# Mutating a helical minibinder against Cas2

The surface in question on the CRISPR-associated endoribonuclease Cas2 is a stretch of β-sheet, together with its flanking loops and a short helix near the C-terminus. The binder is a 90-residue minibinder with three helices. All structures and binding effects here are model predictions, so experiments might show something different.

Target sequence: MYVILIYDMDSKRVGKMLKLCRQYLNWIQNSVFEGEISPSRLKKLSAKMKMIMNEDYDSIIIFKHRQKIEMNREVIGVERNPLDKFL

Starting binder: SLEERIRRALRAIERLQRSVDDLAAAGIARDDVTFLRDILRFLRDFAQRILELQQAGRDLEKNRTRLARVRAIIRRVHEMVQRKQERLAQ

Here is the predicted structure of the unmutated complex.
């Protein structure tokens, strides 16, 4: 399946969470990850994330798509978000 | 201002919602439409909440980081929409 994973996390735990998520998914930017992942590996990732997070202060959101979505992997490597120039 | 930037993100989300509606009318896969609509609805609701917090003077530093996350996801959705539009033009 394809997923987009977002977390909002206390700065104390962000470094560990980043290292964990990079083992399973592609890092996009600013606590946002994406990629193809099996349901069993997503379950393993989720379990490990729960060990790092504090559910009272942190949140995780996962969008799931059963079919592979082709995406343009080219990123305009500018300091500003490309959409800012179009907005 | 950060408030102006949040409003621009909301406008970008609205444009993408209209683009996805056009793609749905053009007959792209229903699962693709559902996925894009779900993400864009979340982004709109999240950005609106950030705007409300910003206007209330709350979480001001966090709102900058939250907006950066919204923008990163908007960019990814924009790429997906562009890809689908390109395929229909072929």
């Amino acid at each position: 399946m394809y997923v987009i994973l977002i977390y909002d996390m206390d700065s104390k735990r962000v470094g560990k969470m980043l290292k964990l998520c990079r083992q399973y998914l592609n890092w996009i930017q600013n606590s946002v990850f994406e990629g193809e992942i099996s349901p069993s590996r997503l379950k393993k990732l989720s379990a490990k994330m729960k060990m790092i997070m504090n559910e009272d202060y942190d949140s995780i959101i996962i969008f799931k798509h059963r079919q592979k979505i082709e995406m343009n992997r080219e990123v305009i490597g500018v300091e500003r978000n490309p959409l800012d120039k179009f907005l | 201002s950060l408030e102006e930037r949040i409003r621009r993100a909301l406008r970008a989300i609205e444009r993408l919602q209209r683009s996805v509606d056009d793609l749905a009318a053009a007959g792209i896969a229903r699962d693709d439409v559902t996925f894009l609509r779900d993400i864009l609805r979340f982004l709109r609701d999240f950005a609106q909440r950030i705007l409300e917090l910003q206007q209330a003077g709350r979480d001001l530093e966090k709102n900058r980081t939250r907006l950066a996350r919204v923008r990163a996801i908007i960019r990814r959705v924009h790429e997906m929409v562009q890809r689908k539009q390109e395929r229909l033009a072929q």

Mutations are always in the binder. Each variant is made from, and compared with, the working design, meaning the best one so far.

## The binder's helices and the target's sheet

With A72->K introduced in helix 3, predicted affinity falls. Neither the starting design nor this variant can be placed reliably on Cas2, so no contact explains the drop. A long, charged lysine may fit poorly where alanine was, but that is only a guess. A72 stays.

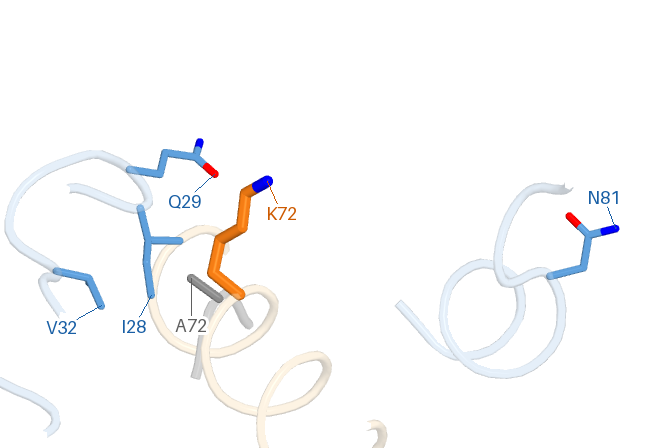
A72->K with target I28, Q29, V32 and N81; in close-ups the old side chain is gray, the new one orange and target residues blue. Dashes in these pictures mark polar contacts in a single prediction; the discussion ignores those that don't recur across predictions.

The pair A9->D and R69->F seems to hurt predicted binding. It puts an acid in helix 1 and trades a positive charge for an aromatic ring in helix 3. The binding mode is still uncertain, and neither mutation can be blamed alone. Both are dropped.

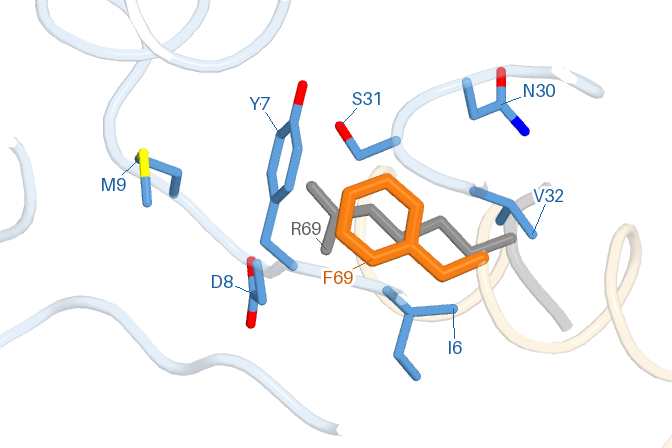
R69->F with target I6, Y7, D8, M9, N30, S31 and V32.

The variant with I73->M and I74->Q has a modelled grip no tighter or looser than before. Adjacent branched side chains in helix 3 become more flexible, and one turns polar, but there is no trustworthy complex in which to inspect them. The working design is unchanged.

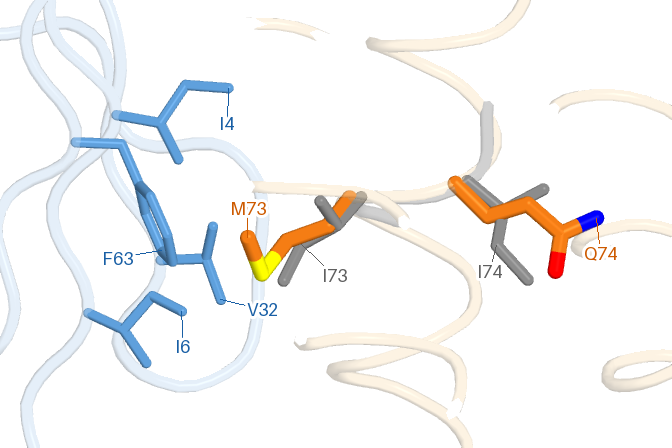
I73->M and I74->Q with target I4, I6, V32 and F63, the old binder overlaid on the new pose.

Combining F35->V with E79->T is expected to weaken binding. Helix 2 loses an aromatic ring and helix 3 an acid. Both replacements are β-branched, which helices tend to dislike, though without reliable contacts the cause remains open. Neither is kept.

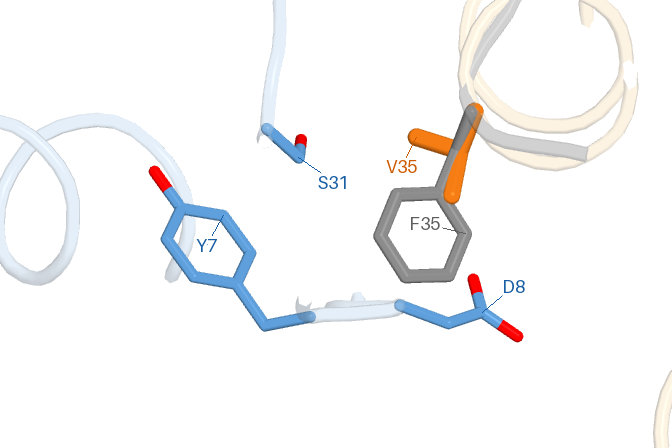
F35->V with target Y7, D8 and S31, the old binder overlaid on the new pose.

The binder with R8->L is predicted to bind about as avidly as the working design. Replacing a charge with a hydrophobic side chain in helix 1 leaves the docking unresolved, and arginine stays.

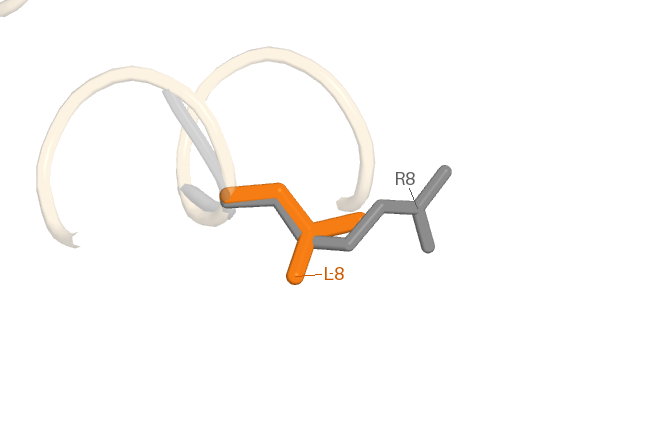
R8->L, with the old binder overlaid on the new pose and no target residue near enough to draw.

With R8->G instead, computed affinity holds steady. Glycine removes the side chain and usually loosens a helix, yet it ranks much like leucine or arginine. A tie between poorly placed binders says little about this position, and the mutation is set aside.

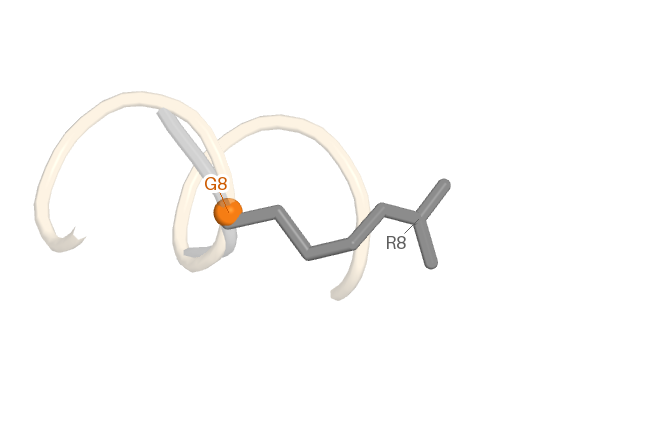
R8->G, with the old binder overlaid on the new pose and no target residue in range.

Pairing I74->L with E79->Q seems not to matter for predicted binding. These are mild changes in helix 3, one rearranging a hydrophobic side chain and the other neutralizing an acid. No clear binding mode emerges, and neither is carried forward.

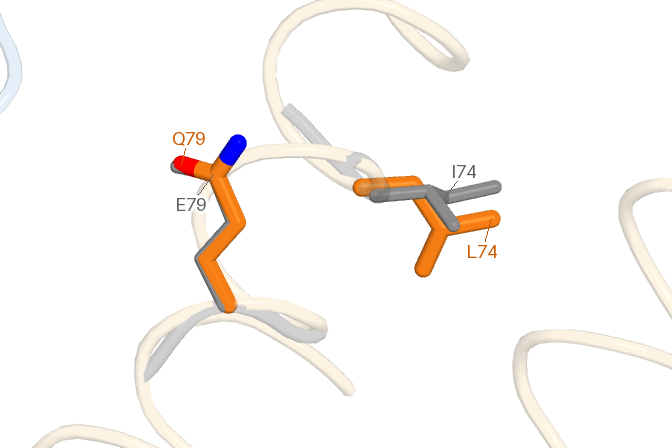
I74->L and E79->Q, with the old binder overlaid on the new pose and no target residue in range.

The F35->H variant's modelled grip is looser than before. This time position 35 changes alone, to a smaller, more polar ring. Contacts cannot be assigned, but this result and the valine-containing variant both fit a preference for a large hydrophobic residue. F35 stays.

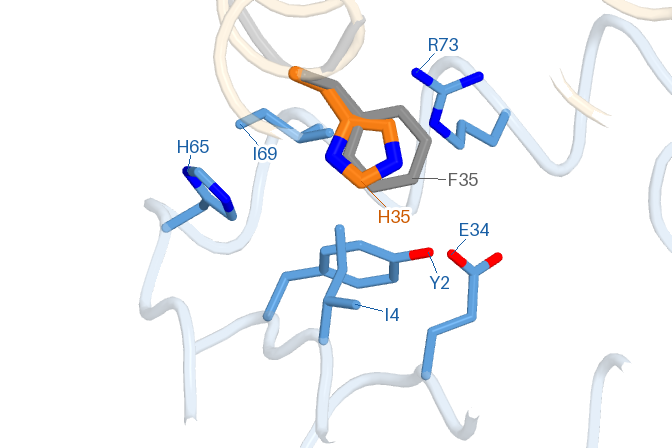
F35->H with target Y2, I4, E34, H65, I69 and R73, the old binder overlaid on the new pose.

R8->L together with I74->V is expected to leave binding as is. The leucine is neutral on its own, and trimming a carbon from binder position 74 adds nothing visible. The placement remains uncertain, and both are left behind.

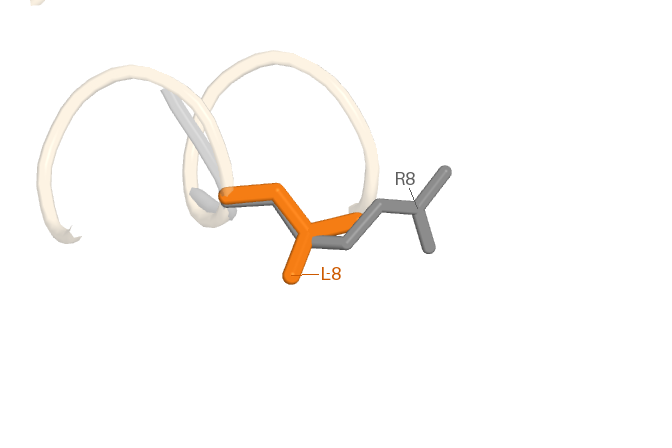
R8->L from the double mutant, with the old binder overlaid on the new pose and no target residue in range.

The binder with R71->Q should, by prediction, bind as avidly as the working design. Removing this positive charge from helix 3 gives no dependable complex to interpret. The working design is still the starting sequence.

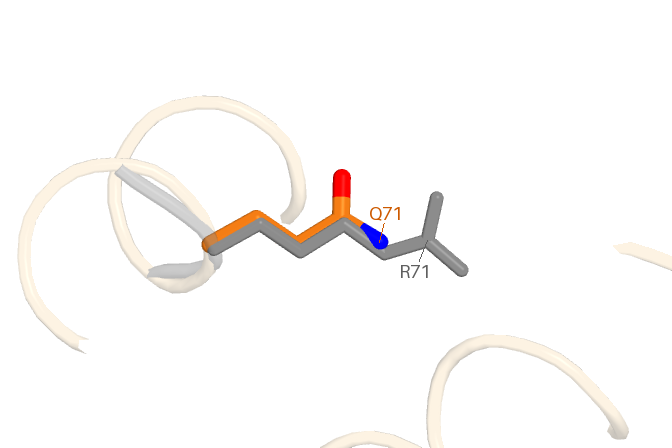
R71->Q, with the old binder overlaid on the new pose and no target residue near enough to draw.

## The target loop around N30

With R69->Q and R83->A introduced in helix 3, predicted affinity rises. The binder now takes a defined position on Cas2. Its Q69 rests against target I6 and V32 and hydrogen-bonds to the backbone of target Y7. Farther along the helix, A83 lies against target E70, M71 and N72.

Replacing long, charged arginines plausibly lets helix 3 settle closer to the target, although the credit cannot be divided between the mutations. Both enter the working design.

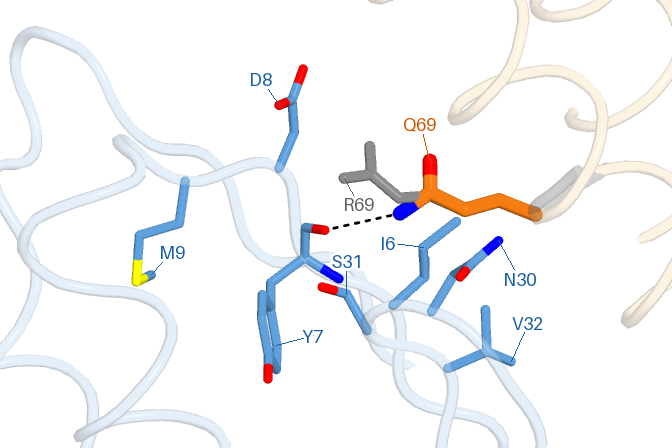
R69->Q with target I6, Y7, D8, M9, N30, S31 and V32.

Q69->D seems to help predicted binding a great deal. The side chain gives up target I6 and Y7 while staying against V32. It now touches target N30 and hydrogen-bonds to that residue and to the backbone of S31. Elsewhere, binder F42 meets target I6, binder F46 meets target D8, and binder K62 hydrogen-bonds to the backbone of target M9. Binder R76 loses its contact with target I28.

A short carboxylate is a good acceptor for the amide groups of a loop. The likely reading is that aspartate anchors this loop while leaving room for helix 2 to close onto the sheet. D69 is carried forward.

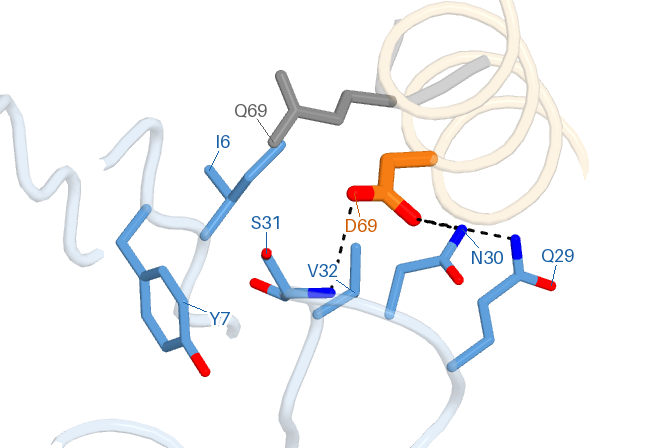
Q69->D with target I6, Y7, Q29, N30, S31 and V32.

## The target's C-terminal helix and the sheet near I4

The R15->W variant's predicted grip is about the same as before. In helix 1, arginine already lies against target F86, and tryptophan extends the contact to P82 and L83. Binder R76 also ceases to sit close to the like-charged target R73. These changes look favorable, so the contacts do not explain the tie. R15 stays.

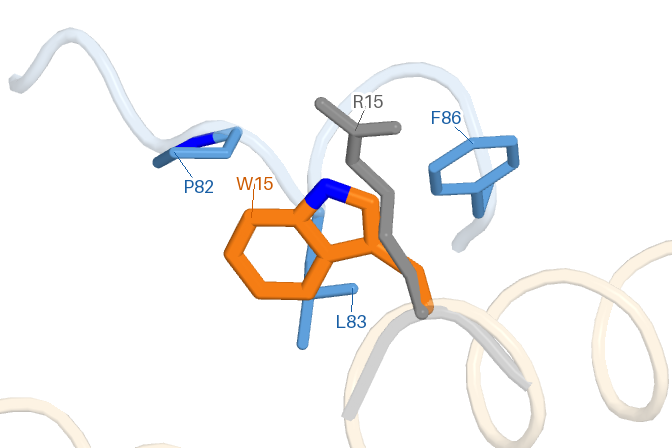
R15->W with target P82, L83 and F86.

R76->M is expected to improve binding. This helix 3 arginine touches target E34 and M71 and forms a salt bridge with E34, but it also sits near the positive target R73. Methionine keeps the packing against E34 and M71 and reaches target I4. Binder F35 gains I4 too, and binder D31 meets target H65, while binder H78 and M80 lose target P82 and Y2, respectively.

Covering the hydrophobic sheet and shedding a repulsion apparently outweigh the lost salt bridge. M76 joins the working design.

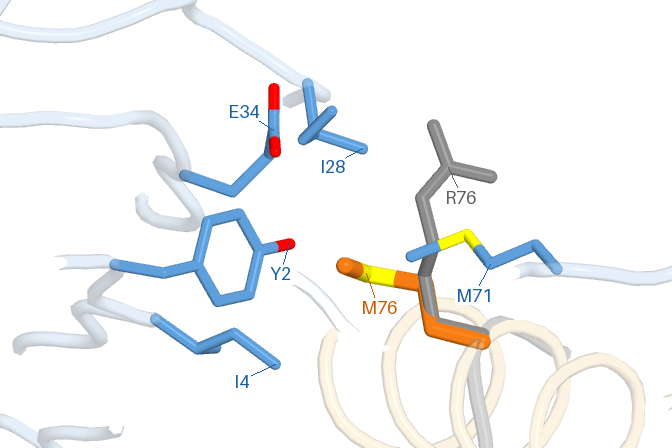
R76->M with target Y2, I4, I28, E34 and M71.

## The rim of the interface

The binder with T65->Q is predicted to bind as avidly as the working design. In helix 3, threonine sits against target N30, whereas the longer glutamine only grazes it. That packing probably contributes little, and T65 is retained.

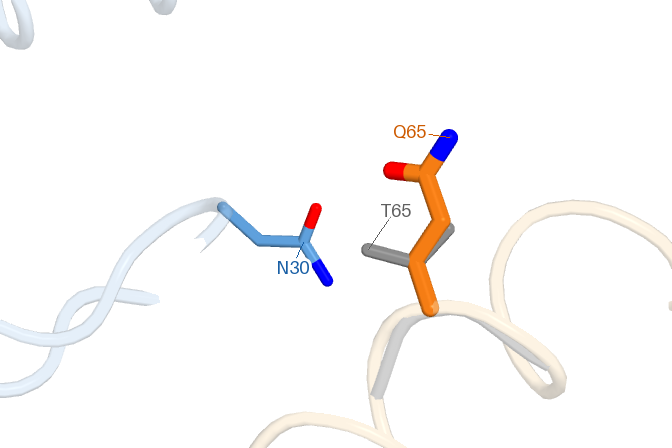
T65->Q with target N30.

With R15->Y introduced, computed affinity holds steady. Tyrosine keeps target F86 and adds L83, while binder A12 reaches F86 and binder H78 reaches target P82. As with tryptophan, broader contact brings no advantage, perhaps because arginine's long stem already supplies the useful packing. The mutation is not kept.

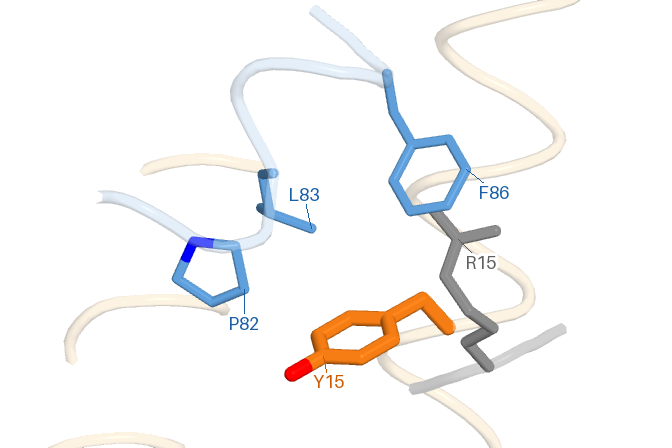
R15->Y with target P82, L83 and F86.

E86->K seems not to matter for predicted binding. Near the end of helix 3, glutamate hydrogen-bonds to target N72, which lysine merely brushes. Water competes well for hydrogen bonds at an interface edge, which may be why even a charge reversal is tolerated. E86 stays.

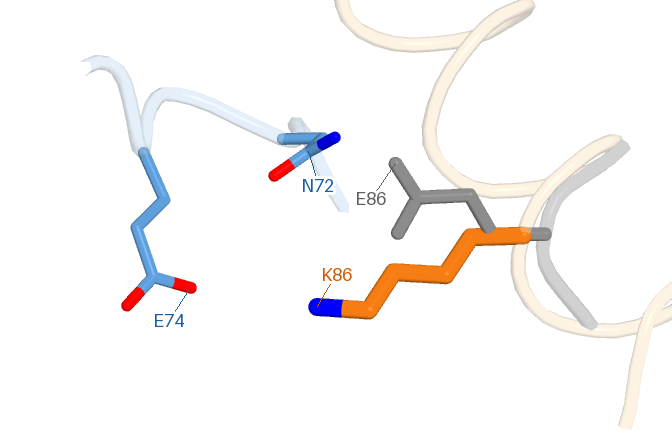
E86->K with target N72 and E74.

R71->Q, made this time in a well-placed binder, leaves the modelled grip no tighter or looser. Arginine lies along target L87 and hydrogen-bonds to its backbone, while glutamine makes no lasting contact. Binder R8 also loses L87, and binder H78 picks up target N81. The target's last residue may be too mobile to make a valuable anchor. The working design keeps R71.

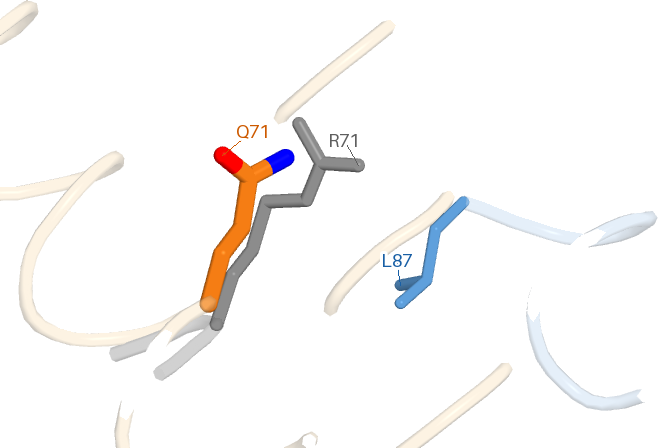
R71->Q with target L87.

## The polar patch at target D8 and N30

R66->V combined with D69->S is expected to weaken binding sharply. Binder R66 forms a salt bridge with target D8, while valine has no stable contact with Cas2. Binder D69 hydrogen-bonds to target Q29, N30 and the S31 backbone, while serine only skims target I6, N30, S31 and V32.

The losses extend further: binder L36 leaves target I69, binder F46 leaves target D8, and binder K62 loses its hydrogen bond to target M9, although binder Q82 gains target N72. The earlier aspartate result suggests that losing D69 matters, but this variant cannot separate that from the lost salt bridge. Both mutations are discarded.

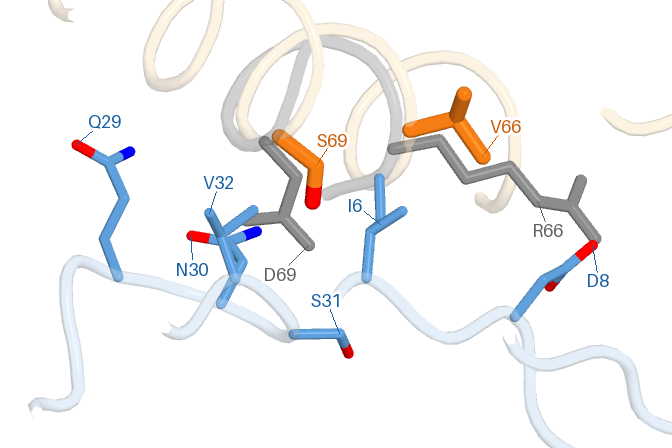
R66->V and D69->S with target I6, D8, Q29, N30, S31 and V32.

## The interface as a whole

The best design in the series carries R69->D, R76->M and R83->A. It ranks far above the start in predicted binding, and its interface is modelled with confidence.

Final binder: SLEERIRRALRAIERLQRSVDDLAAAGIARDDVTFLRDILRFLRDFAQRILELQQAGRDLEKNRTRLADVRAIIRMVHEMVQAKQERLAQ

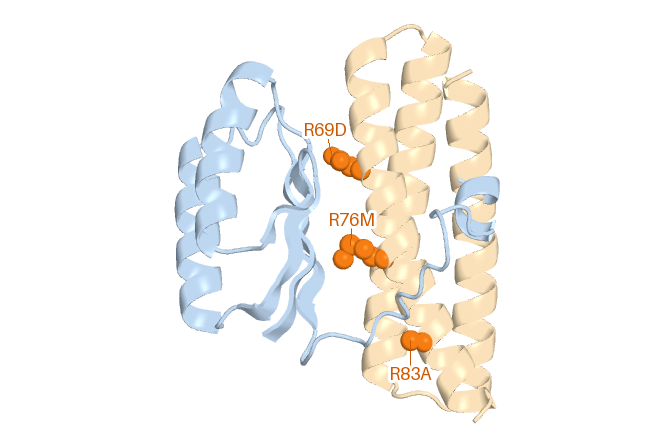
The final complex, with the target pale blue, the binder pale orange and side chains that differ from the start as orange spheres.

The predictions favor a hydrophobic center over the Cas2 sheet with polar anchors beside it. The clearest preferences are aspartate at binder position 69, to hydrogen-bond with target Q29 through S31, and an uncharged, flexible hydrophobic residue such as methionine at 76, against target I4 and M71. Phenylalanine is favored at binder position 35, where it covers a patch including target Y2, I4 and F63. Binder I39, F42 and I73 also lie on the sheet, though none is tested alone.

Alanine at binder position 83 and arginine at 66, facing target D8, are worth keeping, with the caveat that the evidence for each comes from paired mutations. At the rim, the substitutions tried at binder positions 15, 65, 71 and 86 make little predicted difference.

On the binder, the predictions argue against lysine at 72, arginine at 76, histidine at 35, keeping arginines at both 69 and 83, and giving up R66 and D69 together. Long positive side chains appear to suit the acidic residues at the edge of this site better than its hydrophobic middle.